Client: The target is the flagellar basal body rod protein FlgB: MNGIFGNSISMAEKTLDYLWSKQQVTLNNIANGETPGYKARYVTFEDEFRKRLLAGKEGTSRDIGKAISSSRHYIHETKDESARLDGNNVNMDVENVELARTNLQYQYQLNALNSEISRLRTVIKG

The starting minibinder is: NNDDGGTPEERRRNQIMKNAILWDLIFIIMRLLRFLKKGATKAEVEKARKEVAALKAKAKHVKNAGALYTAIILAELIIKVLRERQ

Predicted starting complex, target first:
Amino acid sequence: MNGIFGNSISMAEKTLDYLWSKQQVTLNNIANGETPGYKARYVTFEDEFRKRLLAGKEGTSRDIGKAISSSRHYIHETKDESARLDGNNVNMDVENVELARTNLQYQYQLNALNSEISRLRTVIKG
Amino acid sequence: NNDDGGTPEERRRNQIMKNAILWDLIFIIMRLLRFLKKGATKAEVEKARKEVAALKAKAKHVKNAGALYTAIILAELIIKVLRERQ
């Protein structure tokens, strides 16, 4: 599955994997909002394709495929200290906003995938 | 026993159920995308179809389930593509 369709699907797969991890981390932060000593975690995504695009180095479809496959997400622990006596630094308002944002990102990605898979189906049949 | 779209507790229960079904669907979709890349046996595709059907049945009991149906439609579309390639 190489080429423009394959790269789109692979990028969507990487993005969904990142959003899955982000959702789990956000839900864990929420679940531990009253756990003494708990430090909230967050997720970052290193989008190697986006880095190449912003740098003007898109290259061939193969180059794009390599950038997509090298993209990764990482889970980090916050370093912020809390004014709370129990040491917990979870901010429930922040976590609820992130949960909502992640759900919107999912919806966008699912709609984009629907379009891409529909196009793929037409090509396969044809 | 409440009205106007349910009590706050009923709305919370509905949201929890909606999220649980959505996350199960997202997990299946990620697996289906891997099937598109690497191939899958007929048995693997049929198992996924049954899982989506079960989640679709659960989704009928969820209020404001539009996001669930978006995910269901996508999963069913990928399954259809996989079957056409077999």

Consultant: All structures and binding changes here are computed predictions, not experimental observations.

Client: What does M30I do in the binder?

Consultant: It scores above the start and becomes the working design. On binder helix 1, methionine and isoleucine both rest against target L16, while binder K80 loses its packing against target R121. The stiffer, branched isoleucine may fit beside the leucine better, though the contacts alone don't explain the gain.

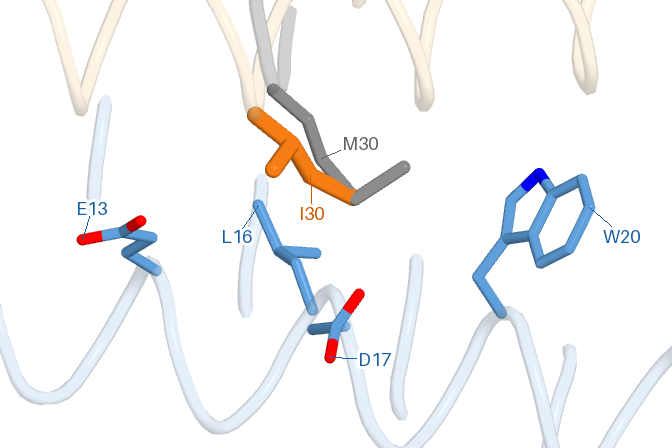
M30I near target L16, with the old side chain gray, the new one orange and target residues blue. Each close-up shows one of several predicted models, with close polar atoms joined by dashes; the description keeps to bonds found in a majority of the models.

Client: How about L33M/I78N?

Consultant: That pair scores far below the working design. Binder L33 lies against target I9, E13 and L113, and I78, on binder helix 3, meets target I117. The variant has no reliable modelled placement. Putting polar asparagine against a hydrophobic residue could be costly, but either replacement may be responsible.

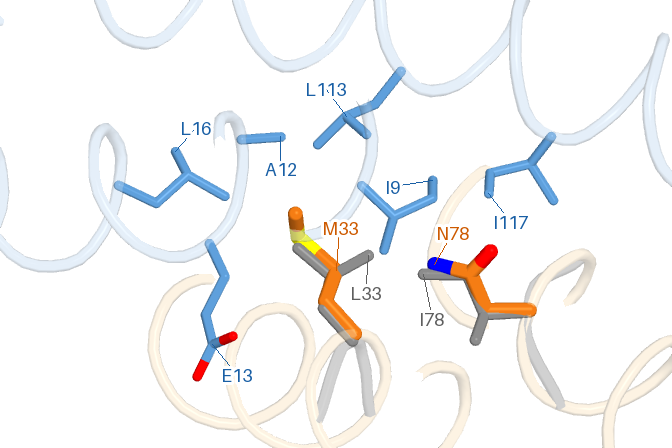
L33M/I78N laid onto the earlier pose, beside target I9, E13, L113 and I117.

Client: And L33F/A71T?

Consultant: It is a far poorer predicted binder, again without a dependable pose. Phenylalanine may be too bulky for the space L33 fills. Binder A71 only grazes target L110, but threonine adds size and polarity there, so the cause stays uncertain.

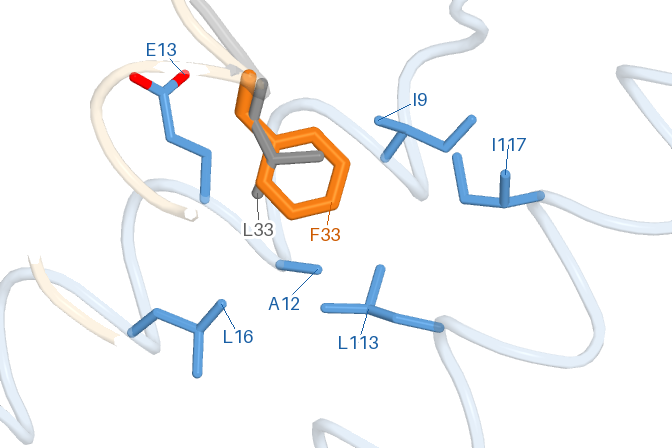
L33F among target I9, E13, L16 and L113.

Client: What happens with W23S/F27L?

Consultant: This trial scores far above the working design, and both replacements are carried forward with M30I. Binder W23 leans on target W20, Q23, L27 and Y106. Serine instead hydrogen-bonds to target W20 and Q24, with a backbone hydrogen bond to W20 as well. The binder's new L27 settles against W20, which F27 only brushes in the preceding design.

Elsewhere, binder N19 gains contact with target L27, binder L22 meets target Y106, and binder K37 hydrogen-bonds to target S10. Removing the large tryptophan plausibly lets helix 1 sit closer, although the two replacements aren't separated here.

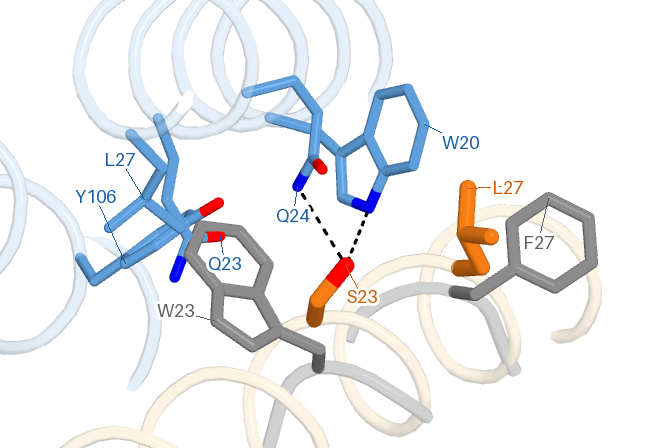
W23S/F27L with target W20, Q23, Q24, L27 and Y106.

Client: What about L33P?

Consultant: It is computed to be strongly unfavorable, and no trustworthy pose emerges. Proline lacks the backbone hydrogen that a helix uses for bonding, so it probably distorts helix 1 while giving up leucine's fit against target I9, E13 and L113.

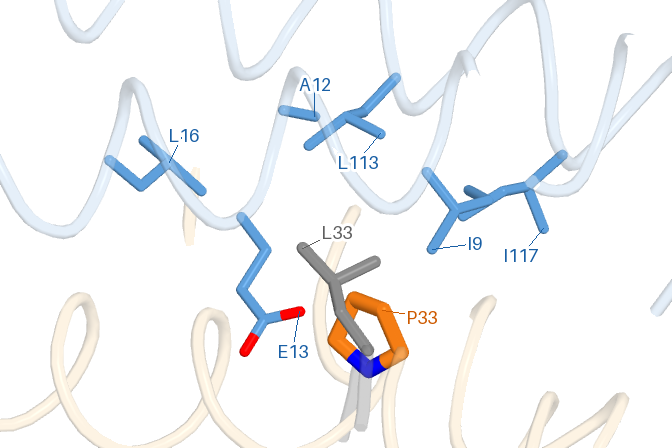
L33P laid onto the earlier pose, near target I9, E13 and L113.

Client: How does I26E/I30M fare?

Consultant: It scores far below the working design. Binder I26 nestles among target L16, W20, Y106 and L110, and I30 touches target L16 and D17. The variant adopts a different pose, where E26 meets target I117 and forms a salt bridge with R121, while M30 has no lasting partner. A charge is probably unwelcome in the original hydrophobic cluster, though undoing M30I may also contribute.

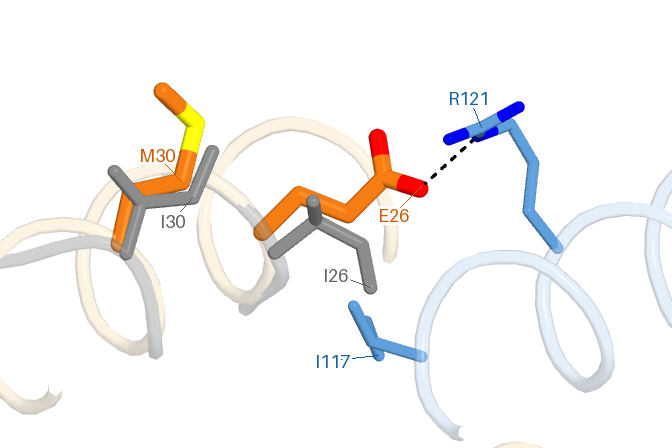
I26E/I30M with target I117 and R121, the old binder laid onto the new pose.

Client: And K18F/N64G?

Consultant: Predicted binding is about the same, so the working design stays. Neither K18 on helix 1 nor N64 in a binder loop holds a steady target contact. F18 just reaches target N103, G64 remains uninvolved, and binder A67 picks up target Q107. Both replaced positions appear peripheral.

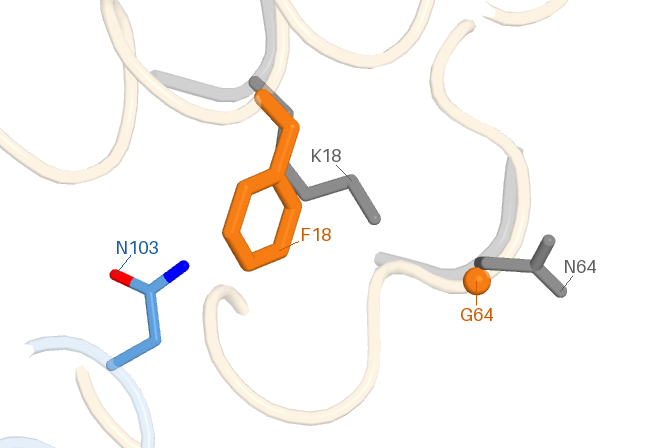
K18F/N64G, with target N103 drawn.

Client: What does L74Q/K80Q do?

Consultant: It scores level with the working design and isn't kept. On helix 3, Q74 retains leucine's contacts with target L110, L113 and N114, adding a hydrogen bond to the N114 backbone. Q80 still lies against target R121, without lysine's like charge, but binder L77 loses target S118. Those apparent gains may be offset by placing a polar group beside leucines.

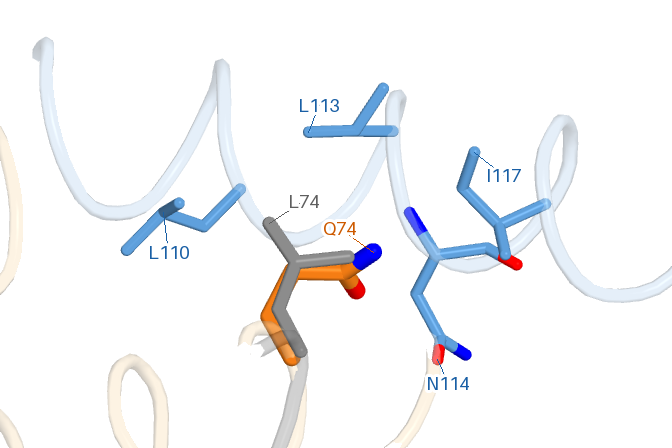
L74Q against target L110, L113, N114 and I117.

Client: How about L27Q/I73D?

Consultant: The pair is computed to be roughly neutral and is left out. Glutamine at binder position 27 rests on target W20 as leucine does. Binder I73 only skims target N114, so aspartate's lack of a steady contact presumably costs little.

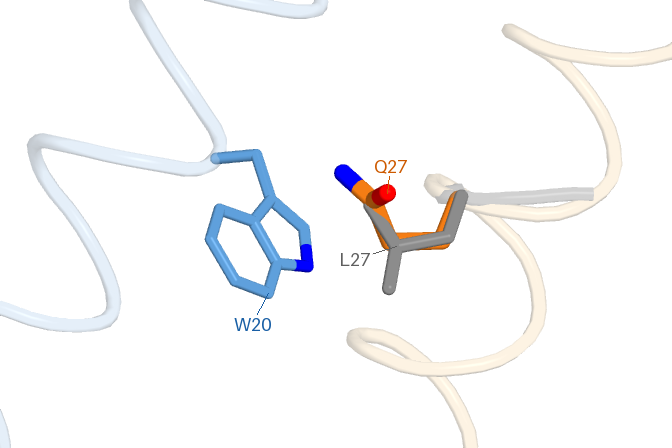
L27Q beside target W20.

Client: What comes of L27I/L33A?

Consultant: This variant is a poorer predicted binder. Binder I27 maintains contact with target W20, but A33 scarcely reaches target I9 and loses E13 and L113. Binder L36 gains target I117, while binder L77 loses target S118. The space left by shortening L33 is the likelier cause, though the trial doesn't isolate it.

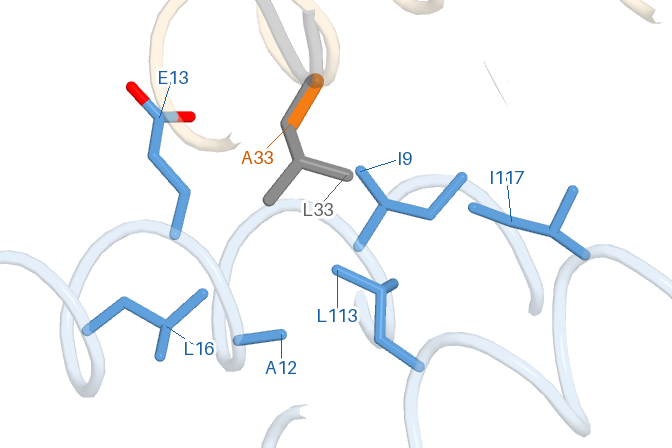
L33A facing target I9, E13 and L113.

Client: And L27W?

Consultant: It scores about even with the working design, which keeps leucine. Tryptophan also lies against target W20. Binder R34 gains a salt bridge to target D17 as binder K37 loses one to target E13. The larger ring seems to be accommodated without adding anything overall.

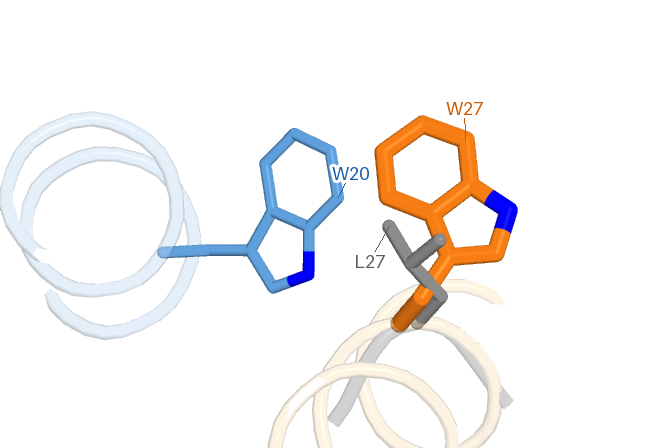
L27W next to target W20.

Client: What does S23R do?

Consultant: It is computed to be unfavorable. Arginine touches target W20 but loses serine's hydrogen bonds to W20 and Q24. Together with the earlier tryptophan, this suggests that binder position 23 suits a small hydrogen-bonding side chain better than a large one.

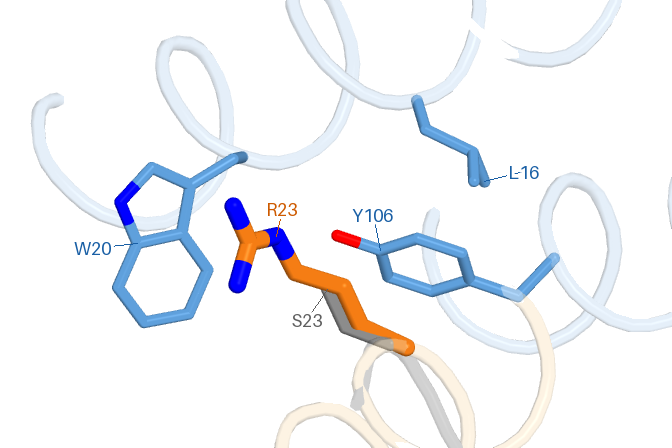
S23R near target L16, W20 and Y106, the old binder laid onto the new pose.

Client: How does L36W/A71V fare?

Consultant: It is a much poorer predicted binder. Binder L36 has only glancing contact with target M1 and I117, whereas tryptophan presses against target I9, I117 and L120. Binder V71 engages target L110 more fully than alanine. However, binder N19 loses target L27, K37 loses its hydrogen bond to target S10, and T70 no longer rests against target L110. The added bulk may wedge the surfaces apart, with neither replacement singled out.

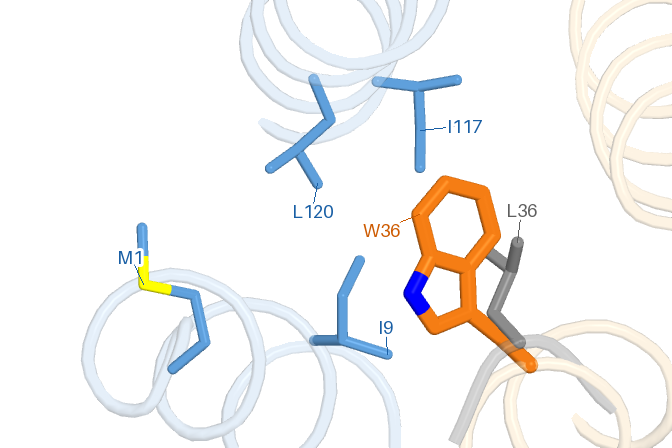
L36W among target M1, I9, I117 and L120.

Client: What about L77H/R85K?

Consultant: Predicted binding hardly changes, and neither is adopted. Binder L77 lies along target N114, I117 and S118. Histidine keeps the latter two, hydrogen-bonds to N114 and reaches target R121. Binder R85 brushes target M1, while lysine meets target I124. This partly polar stretch seems to accept either arrangement of helix 3 side chains.

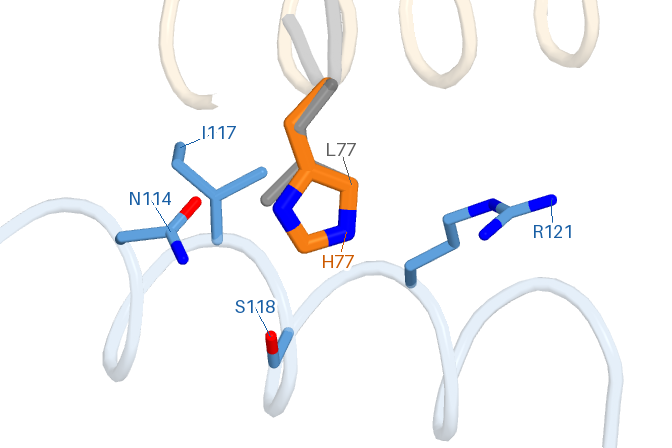
L77H with target N114, I117, S118 and R121.

Client: And R34N?

Consultant: It scores on a par with the working design, so arginine stays. Binder R34 rests against target E13 and forms a salt bridge with it, whereas asparagine hardly reaches it. That bridge appears dispensable, perhaps because binder K37 also pairs with E13.

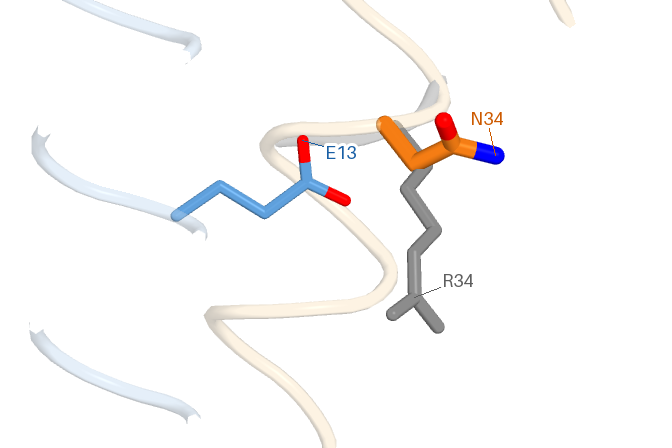
R34N beside target E13.

Client: What happens with L27R?

Consultant: It is computed to be neutral and isn't carried forward. Arginine preserves the contact with target W20 and adds a salt bridge to target D17. Its long chain can probably stand in for leucine, while the cost of taking water away from the charges may cancel their attraction.

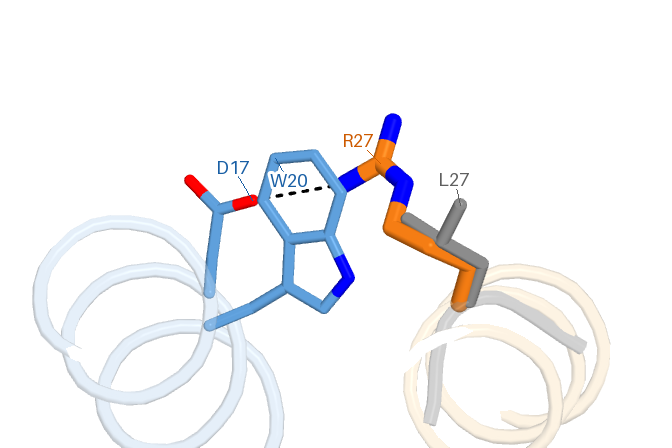
L27R with target D17 and W20.

Client: Which design comes out best overall?

Consultant: The one carrying W23S/F27L/M30I, a far better predicted binder than the start, with a confidently modelled interface. Its sequence is: NNDDGGTPEERRRNQIMKNAILSDLILIIIRLLRFLKKGATKAEVEKARKEVAALKAKAKHVKNAGALYTAIILAELIIKVLRERQ

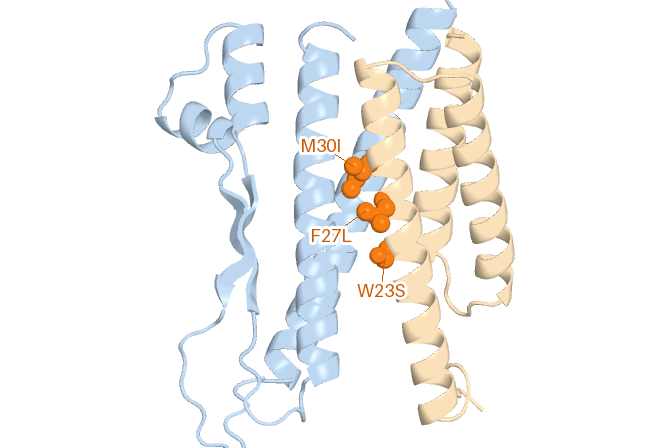
The final complex, with the target pale blue, the binder pale orange and the side chains of W23S/F27L/M30I as orange spheres.

Client: So what does this target want from a binder?

Consultant: The predictions favor two helices covering its hydrophobic face with medium-sized aliphatic side chains. On binder helix 1, I26 sits among target L16, W20, Y106 and L110, I30 covers target L16, and L33 fits against target I9 and L113. On helix 3, L74, L77 and I78 follow the target from L110 to S118, although variants with Q74 or H77 hold level.

At binder position 23, the predictions favor a small polar residue that hydrogen-bonds to target W20 and Q24. Position 27 is permissive, with leucine, glutamine, tryptophan and arginine all resting on W20 and scoring alike. Binder R34 and K37 pair with target E13, and binder E84 with target R121, yet the salt bridge removed at 34 and the one added at 27 make little computed difference.

The predictions argue against proline at binder position 33 and arginine at 23. Less certainly, because the evidence comes from paired replacements, they also discourage shrinking or enlarging L33, a charge at 26, a polar residue at 78, and extra bulk at 36 and 71.